Scientist: The target is stage III sporulation protein AB from Frisingicoccus sp., possibly just one domain of it.
Target sequence: MLWMKVIGTGLIFAGCSFVGWQKGALLRKRICFLQEMVHSLVLFKSIAGTYRLPLEVIFERISLQTQKPVSDFYSCLAGHFKRKDQPESVVIWQETIQEKGDLFDQDDKEFFMRLGDFMGIQDVHAQSEAVEACICQLSERTARLEKERPEREKVYRAVAWTIGGFLIILFI
The binder is a 76-residue minibinder.
Starting binder sequence: SELEFLRSIIENISQSEPTARAAVRTLRRTIEQIGDPRIAREALEEALTRLRASPYGSEELIRELEELLEEYSRAA

Structure prediction before any mutation:
């Protein structure tokens, strides 16, 4: 009987530890994705400001200079701009985010839907300022998550210890 | 030209502190993709000049660019 209780307690503790580790890995994946998206916006501002290229070409260049999965997002986006009867640029951005929705954390989708508003701006100077604002907003969002990451990991550990403690008491 | 492209990235250094960090990260990656040490050194020297003049330049960012410039100077 003692060996069954020891094994059961060990499995419960291992299961709780695995869930905590998995949530930490998901948070890190989200932060890396956001950092790569910030990189893509800096590239957009620089390419659009330096070269007078169609949006499809700009997004193709970005896809070549970013890592997966962000490169896949921009490649898809560029493909949509190649079509004859394309809607407004903001609509194409939003549709691509919904199509590639599995790349985005659920908490970030609404933020990214609104982030594309700069593409509706036709004045080059106003668009550049809007893109800079987007870079700043996304960078602050990413930095906030990086700051919160150690705190969230502490919370996951505390919950695991609390649940493990209750279960040990119950099995005694 | 590639130098003009790098200069447009460098312009972001003087915009805001979060933007300056992002610009330095993008500059590092773009220089590595280009692979030309002469262009890299010129871009890094210009970036350091702007970062030191900028109110958003932290000592951390300045040090990072100085280390990059030293690395590409050795490659010459």
């Amino acid at each position: 009987m003692l060996w069954m209780k020891v094994i059961g307690t060990g499995l419960i503790f291992a299961g709780c530890s695995f869930v905590g580790w998995q949530k930490g890995a998901l948070l890190r994946k989200r932060i890396c994705f956001l950092q790569e998206m910030v990189h893509s916006l800096v590239l957009f501002k620089s390419i659009a400001g330096t070269y007078r290229l169609p949006l499809e070409v700009i997004f193709e260049r970005i896809s070549l200079q970013t890592q997966k999965p962000v490169s896949d997002f921009y490649s898809c986006l560029a493909g949509h701009f190649k079509r004859k009867d394309q809607p407004e640029s903001v609509v194409i951005w939003q549709e691509t985010i919904q199509e590639k929705g599995d790349l985005f954390d659920q908490d970030d989708k609404e933020f990214f839907m609104r982030l594309g508003d700069f593409m509706g701006i036709q004045d080059v100077h106003a668009q550049s300022e809007a893109v800079e604002a987007c870079i700043c907003q996304l960078s602050e969002r990413t930095a906030r998550l990086e700051k919160e990451r150690p705190e969230r990991e502490k919370v996951y550990r505390a919950v695991a210890w609390t649940i493990g403690g209750f279960l040990i008491i119950l099995f005694i | 030209s590639e130098l003009e492209f790098l200069r447009s990235i460098i312009e972001n250094i003087s915009q805001s502190e979060p933007t300056a960090r992002a610009a330095v990260r993008t500059l590092r990656r773009t220089i590595e993709q280009i692979g030309d040490p002469r262009i890299a050194r010129e871009a890094l020297e210009e970036a350091l000049t702007r970062l030191r003049a900028s109110p958003y330049g932290s000592e951390e960012l300045i040090r990072e660019l100085e280390e990059l410039l030293e690395e590409y100077s050795r490659a010459a």
Every structure and every effect on binding here is a reasonable estimate computed by a prediction model; none of it is measured.

Scientist: The first candidate carries E4D, F5L, R25L and R29E. On helix 1, E4 grazes the target's T50 and F5 lies against its S46 and I47. On helix 2, R25 brushes the target's Q35, while R29 forms a salt bridge with its E36 and rests on its H39. Is this variant going to bind the target worse?

Colleague: Yes, worse, by the prediction, so the starting design remains the current lead. L5 keeps F5's contacts and D4 still grazes T50, but L25 touches nothing steadily. E29 hydrogen-bonds to the target's H39 yet sits near its E36, and T26 loses its own hydrogen bond to H39. Two like charges facing each other probably hurt, though four mutations share the result.

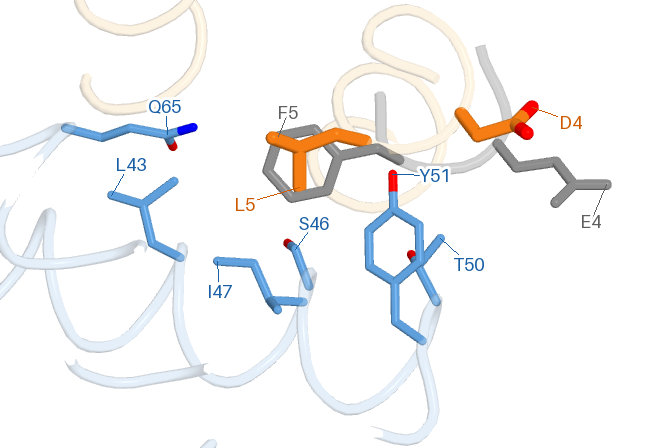
Close-up of F5L and E4D, with the old side chains in gray, the new ones in orange, and target residues including S46, I47 and T50 in blue. These views use one predicted model apiece and draw its polar contacts as dashes; the text goes by what most predictions agree on, which may be fewer bonds.

Scientist: Next, E4S with R29N. Again E4 only grazes the target's T50, and R29 pairs with its E36. How would you describe the impact of E4S and R29N on binding?

Colleague: Negative, most likely, and the current lead stays. The model gives no trustworthy placement for this candidate, so its contacts can't be read. Asparagine has no charge to offer E36, which may matter, but E4S changes alongside it.

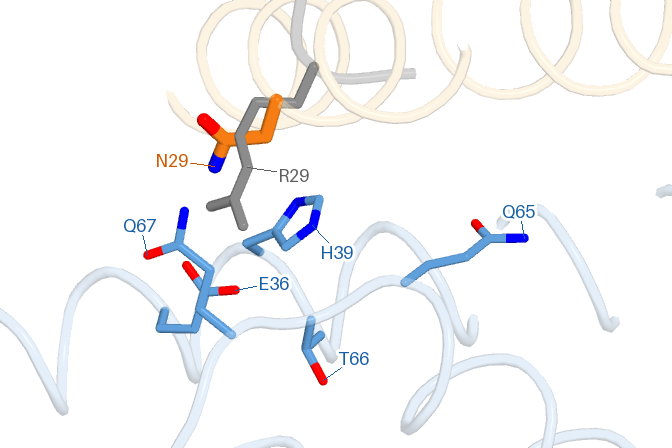
Close-up of R29N beside the target's E36, H39 and Q65.

Scientist: Now E4K with R29E, at the same two positions and with the same starting contacts. Is binding to the target enhanced by this variant?

Colleague: No, diminished, according to the prediction; the lead is unchanged. K4 now rests on the target's T50, and S16 and T19 both gain hydrogen bonds to its E132. E29 also hydrogen-bonds to H39, but it again puts a negative charge near E36. That repulsion plausibly outweighs the gains, though the pair isn't separated.

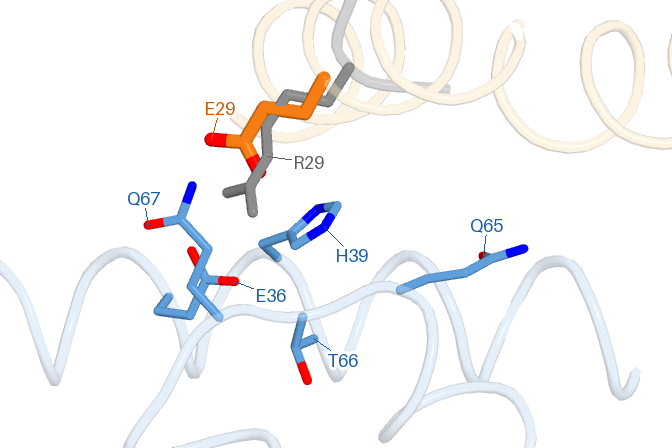
Close-up of R29E beside the target's E36, H39 and Q65.

Scientist: The next candidate has P18Q and T19H, at the start of helix 2. P18 sits against the target's E140, and T19 skims its E132, I135 and C136. Would you kindly tell me whether this variant is a gain or a loss for binding, in your view?

Colleague: Seemingly a loss, and a large one in the prediction, so neither mutation is kept. The modelled complex is too uncertain to show new contacts. Histidine is bulkier than threonine, so crowding is possible, but P18Q could equally be responsible.

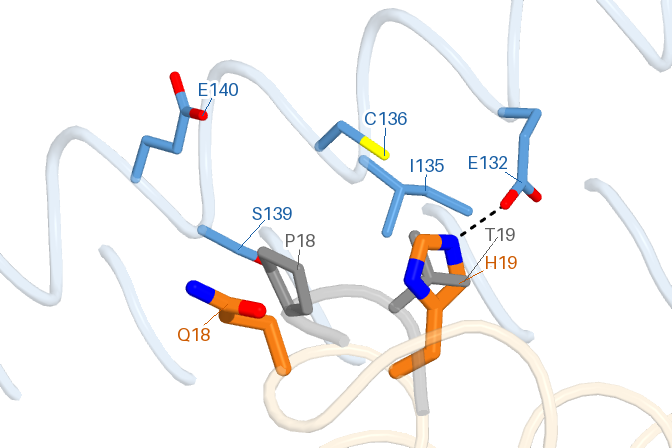
Close-up of T19H and P18Q near the target's E132, I135, C136, S139 and E140.

Scientist: What about A22L and A23S, further along helix 2? A22 lightly touches the target's V38, V42, I135 and S139, and A23 touches V42. Is the variant going to bind the target worse?

Colleague: Yes, much worse, the model predicts, and the lead stands. No dependable pose emerges. A22 already touches four target residues, so leucine's extra bulk may not fit there. A23S is a smaller change, but it isn't tested alone.

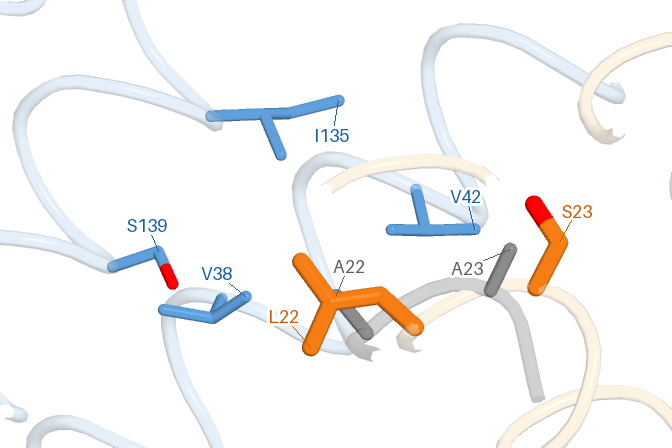
Close-up of A22L and A23S near the target's V38, V42, I135 and S139.

Scientist: The next candidate combines E2Q, S8M, I9R and T19Y. E2 has no steady contact. S8 hydrogen-bonds to the target's S46 and T50, I9 grazes its V42 and S46, and T19 grazes its E132, I135 and C136. How would you describe the impact on binding?

Colleague: Strongly negative, most likely; the current lead is kept. The new contacts can't be trusted. Methionine can't replace serine's side-chain hydrogen bonds, and I9R brings a charge close to the greasy V42. Either could contribute, but the four mutations can't be told apart.

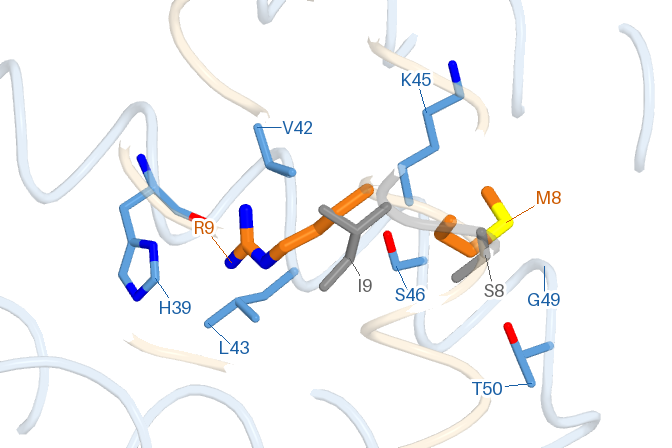
Close-up of S8M and I9R near the target's V42, S46 and T50, with the variant laid onto the earlier design's pose.

Scientist: Then F5Q, N12M, A23D and Q33M. F5 covers the target's S46 and I47, N12 hydrogen-bonds to its K45, A23 grazes its V42, and Q33, on helix 2, leans on its Q65. Is binding to the target enhanced?

Colleague: No, greatly diminished in the prediction, and nothing carries forward. The model can't place this binder reliably. F5Q swaps an aromatic ring for a polar side chain, and A23D puts a charge beside V42. Both are plausible costs, but neither is isolated.

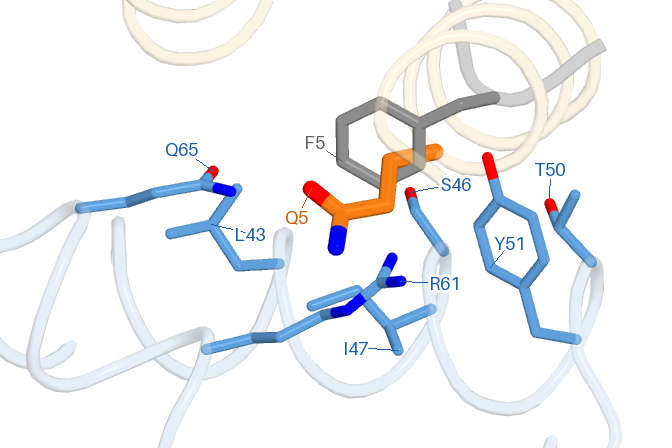
Close-up of F5Q near the target's S46, I47 and T50, with the variant laid onto the earlier design's pose.

Scientist: Next, I9L, N12D, A22M and R29K. I9 grazes the target's V42 and S46, N12 bonds to its K45, A22 touches its V38, V42, I135 and S139, and R29 pairs with its E36. Is this variant a gain or a loss for binding, in your view?

Colleague: Seemingly a loss, and a heavy one as modelled; the lead is unchanged. Again there is no reliable pose. By charge alone, D12 should suit K45 and K29 should suit E36, so charge doesn't explain the drop. Bulk at position 22 is a likelier suspect, since A22L also sits in a failed candidate.

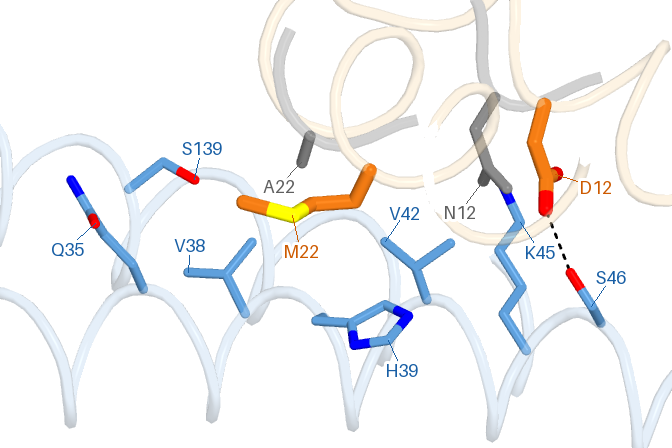
Close-up of N12D and A22M near the target's V38, V42, K45 and S139.

Scientist: Now T26S and Q33Y, both on helix 2. T26 hydrogen-bonds to the target's H39 and also rests on V42 and L43, while Q33 leans on Q65. Is the variant going to bind the target worse?

Colleague: No, better, by the prediction, and it becomes the current lead. S26 keeps the hydrogen bond to H39 and the contact with V42 but gives up L43. Y33 still lies against Q65. The contact list doesn't explain the gain; tyrosine's larger aromatic surface may help.

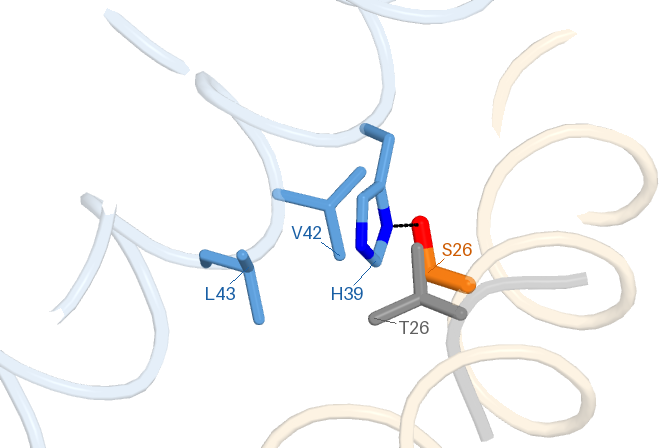
Close-up of T26S near the target's H39, V42 and L43.

Scientist: Building on that, S8N and N12L on helix 1. S8 hydrogen-bonds to the target's S46 and T50, and N12 to its K45. How would you describe the impact on binding?

Colleague: Positive, most likely, so both mutations join the current lead. L12 now rests on the target's V42, K45, E132 and I135. N8 bonds to the backbone of S46 and to T50, and its own backbone bonds to K45. E11 gains a salt bridge with K45, though F5, P18 and T19 each lose a contact. Leucine's greasy side chain probably suits V42 and I135, but the two mutations share the credit.

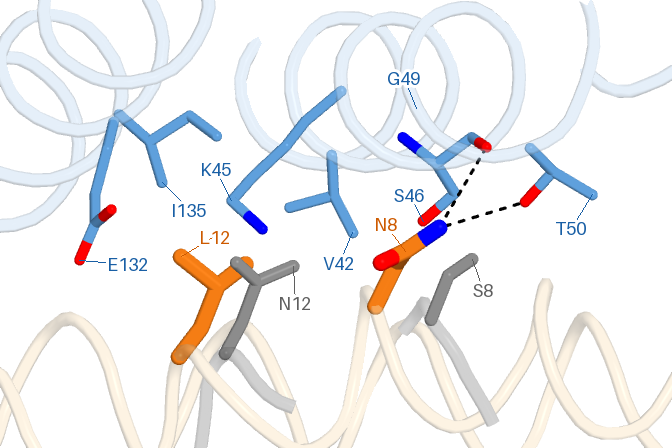
Close-up of N12L and S8N near the target's V42, K45, S46, T50, E132 and I135.

Scientist: The next candidate has N8G, L12N, S26T and S58T. N8 and L12 make the contacts you just listed, S26 bonds to the target's H39, and S58, in a loop, touches nothing steadily. Is binding to the target enhanced?

Colleague: No, diminished, the model suggests; the lead keeps N8, L12 and S26. G8 merely grazes S46, and N12 is back to a hydrogen bond with K45. T26 recovers its contacts with H39 and L43, and F5 gains some with L43 and Y51. Those gains apparently don't make up for the lost side chains at 8 and 12.

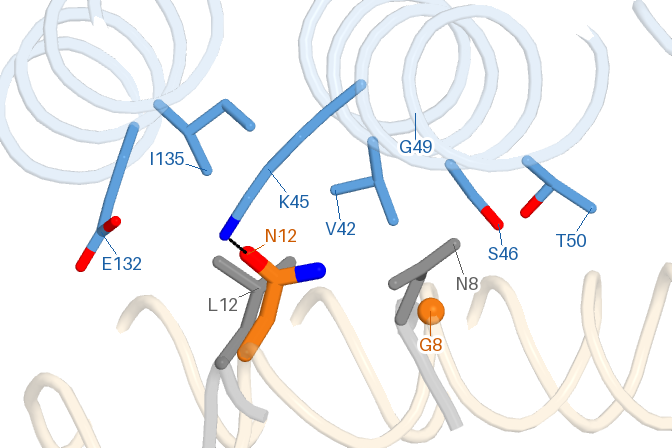
Close-up of L12N and N8G near the target's V42, K45, S46, T50, E132 and I135.

Scientist: Now S1F, F5I, L12Y and R29E. S1 grazes the target's T50 and Y51, F5 covers its S46 and I47, L12 sits among its V42, K45, E132 and I135, and R29 pairs with its E36. Would you call the variant a gain or a loss for binding?

Colleague: Seemingly a loss, predicted to be large, so the lead holds. The pose is too unsure to interpret. R29E again removes the charge that pairs with E36, which may be part of it, but F5I and L12Y also alter well-used contacts.

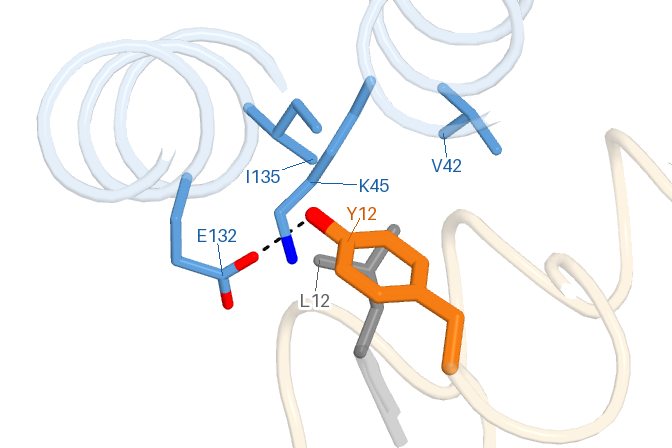
Close-up of L12Y near the target's V42, K45, E132 and I135.

Scientist: Then E4M, E11F, L12A and Q15S, all on helix 1. E4 rests on the target's T50, E11 forms a salt bridge with its K45, L12 has its four contacts, and Q15 hydrogen-bonds to its E132 and touches C136. Is the variant going to bind the target worse?

Colleague: Yes, far worse, by the prediction, and the lead is unchanged. F11 touches nothing steadily, A12 only grazes K45, and S15 keeps just the bond to E132. Alanine is probably too small to fill leucine's place, and phenylalanine can't pair with K45's charge. The shares of blame stay unknown.

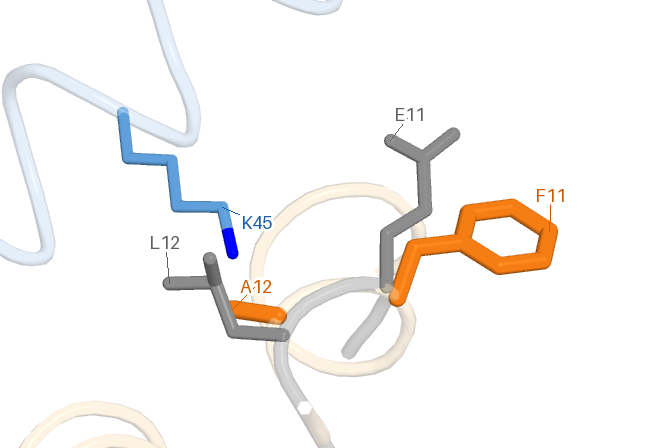
Close-up of L12A and E11F near the target's K45, with the old binder laid onto the new pose.

Scientist: Next, Q15K, R25E, L27I and T30S. Q15 bonds to the target's E132, R25 grazes its Q35 and E146, L27 has no steady contact, and T30 skims its H39 and L43. How would you describe the impact on binding?

Colleague: Positive, most likely, and all four mutations enter the current lead. K15 forms a salt bridge with E132, a sensible match of opposite charges. E25 and I27 make no steady contact, and S30 touches what T30 did. F5 gains contacts with L43 and Y51 and a backbone hydrogen bond to S46. K15 is the clearest candidate for the gain, though not an isolated one.

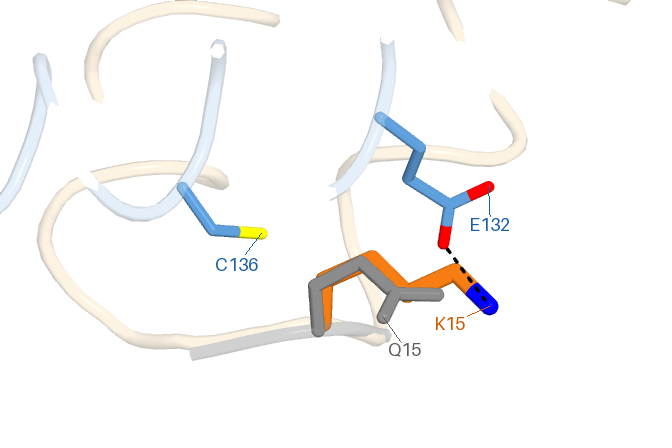
Close-up of Q15K near the target's E132 and C136.

Scientist: Now K15H, A22M, S26D and Y33R. K15 pairs with the target's E132, A22 grazes its V38 and S139, S26 bonds to its H39, and Y33 rests on its Q65. Is binding to the target enhanced?

Colleague: No, sharply diminished in the prediction; the lead stays. There is no dependable pose to read. Histidine is a weaker positive partner for E132 than lysine, and A22M adds bulk again. Either may matter, as may the new charges at 26 and 33.

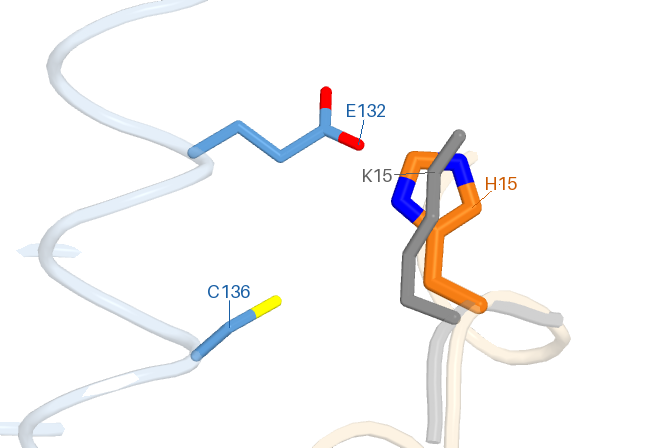
Close-up of K15H near the target's E132 and C136, with the variant laid onto the earlier design's pose.

Scientist: What about E2D and S58T? E2 grazes the target's Y51, and S58 has no steady contact. Is the variant a gain or a loss for binding, in your view?

Colleague: Seemingly neither; a wash, as predicted, so the lead isn't replaced. D2 still grazes Y51 and T58 still touches nothing steadily. E2D keeps the charge, and neither position seems to carry much of the interface.

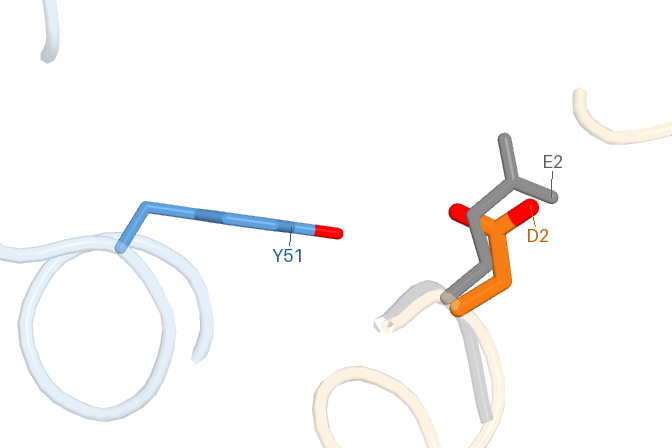
Close-up of E2D beside the target's Y51.

Scientist: Then P18V, T19E, S26N and Y33K. P18 lies against the target's S139, E140 and A143, T19 against its C136, S26 bonds to its H39, and Y33 covers its Q65. Is the variant going to bind the target worse?

Colleague: Yes, far worse, the model predicts, and the current lead is kept. Its contacts can't be read with confidence. T19E adds a negative charge to an area where the target already has E132 and E140, so repulsion is possible, but three other contacts change too.

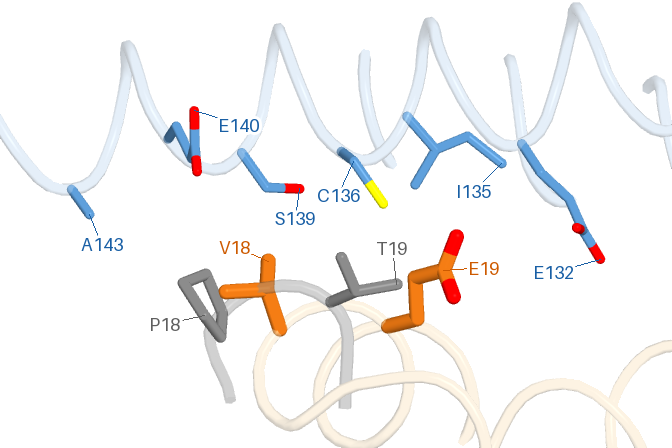
Close-up of P18V and T19E near the target's E132, I135, C136, S139, E140 and A143.

Scientist: With every candidate considered, which design comes out best?

Colleague: The lead that gained Q15K, R25E, L27I and T30S, on top of T26S, Q33Y, S8N and N12L. It is predicted to bind far better than the starting design.
Final binder sequence: SELEFLRNIIELISKSEPTARAAVESIRRSIEYIGDPRIAREALEEALTRLRASPYGSEELIRELEELLEEYSRAA

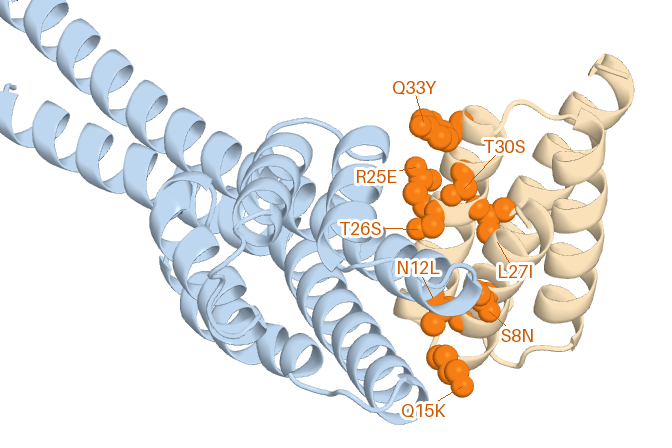
The whole final complex, with the target in pale blue, the binder in pale orange, and the side chains that differ from the start as orange spheres.

Scientist: So what does this target want from a binder?

Colleague: On helix 1, the predictions favor an aromatic F5 over L43, S46, I47, T50 and Y51 of the target; candidates with leucine, isoleucine or glutamine there all fare worse. They favor N8 for hydrogen bonding near S46 and T50, and L12 among V42, K45, E132 and I135. Asparagine, alanine and tyrosine at 12 all appear in weaker candidates. E11 suits the target's K45, and K15 suits its E132.

On helix 2, keep R29 opposite E36, and above all avoid an acid there. Keep S26 by H39 and Y33 on Q65. P18, T19 and the small A22 and A23 are best left alone, since every candidate that changes them is predicted to be far worse, with extra bulk at 22 a particular suspicion. Most mutations came in groups, so these are leanings about single positions, not proof.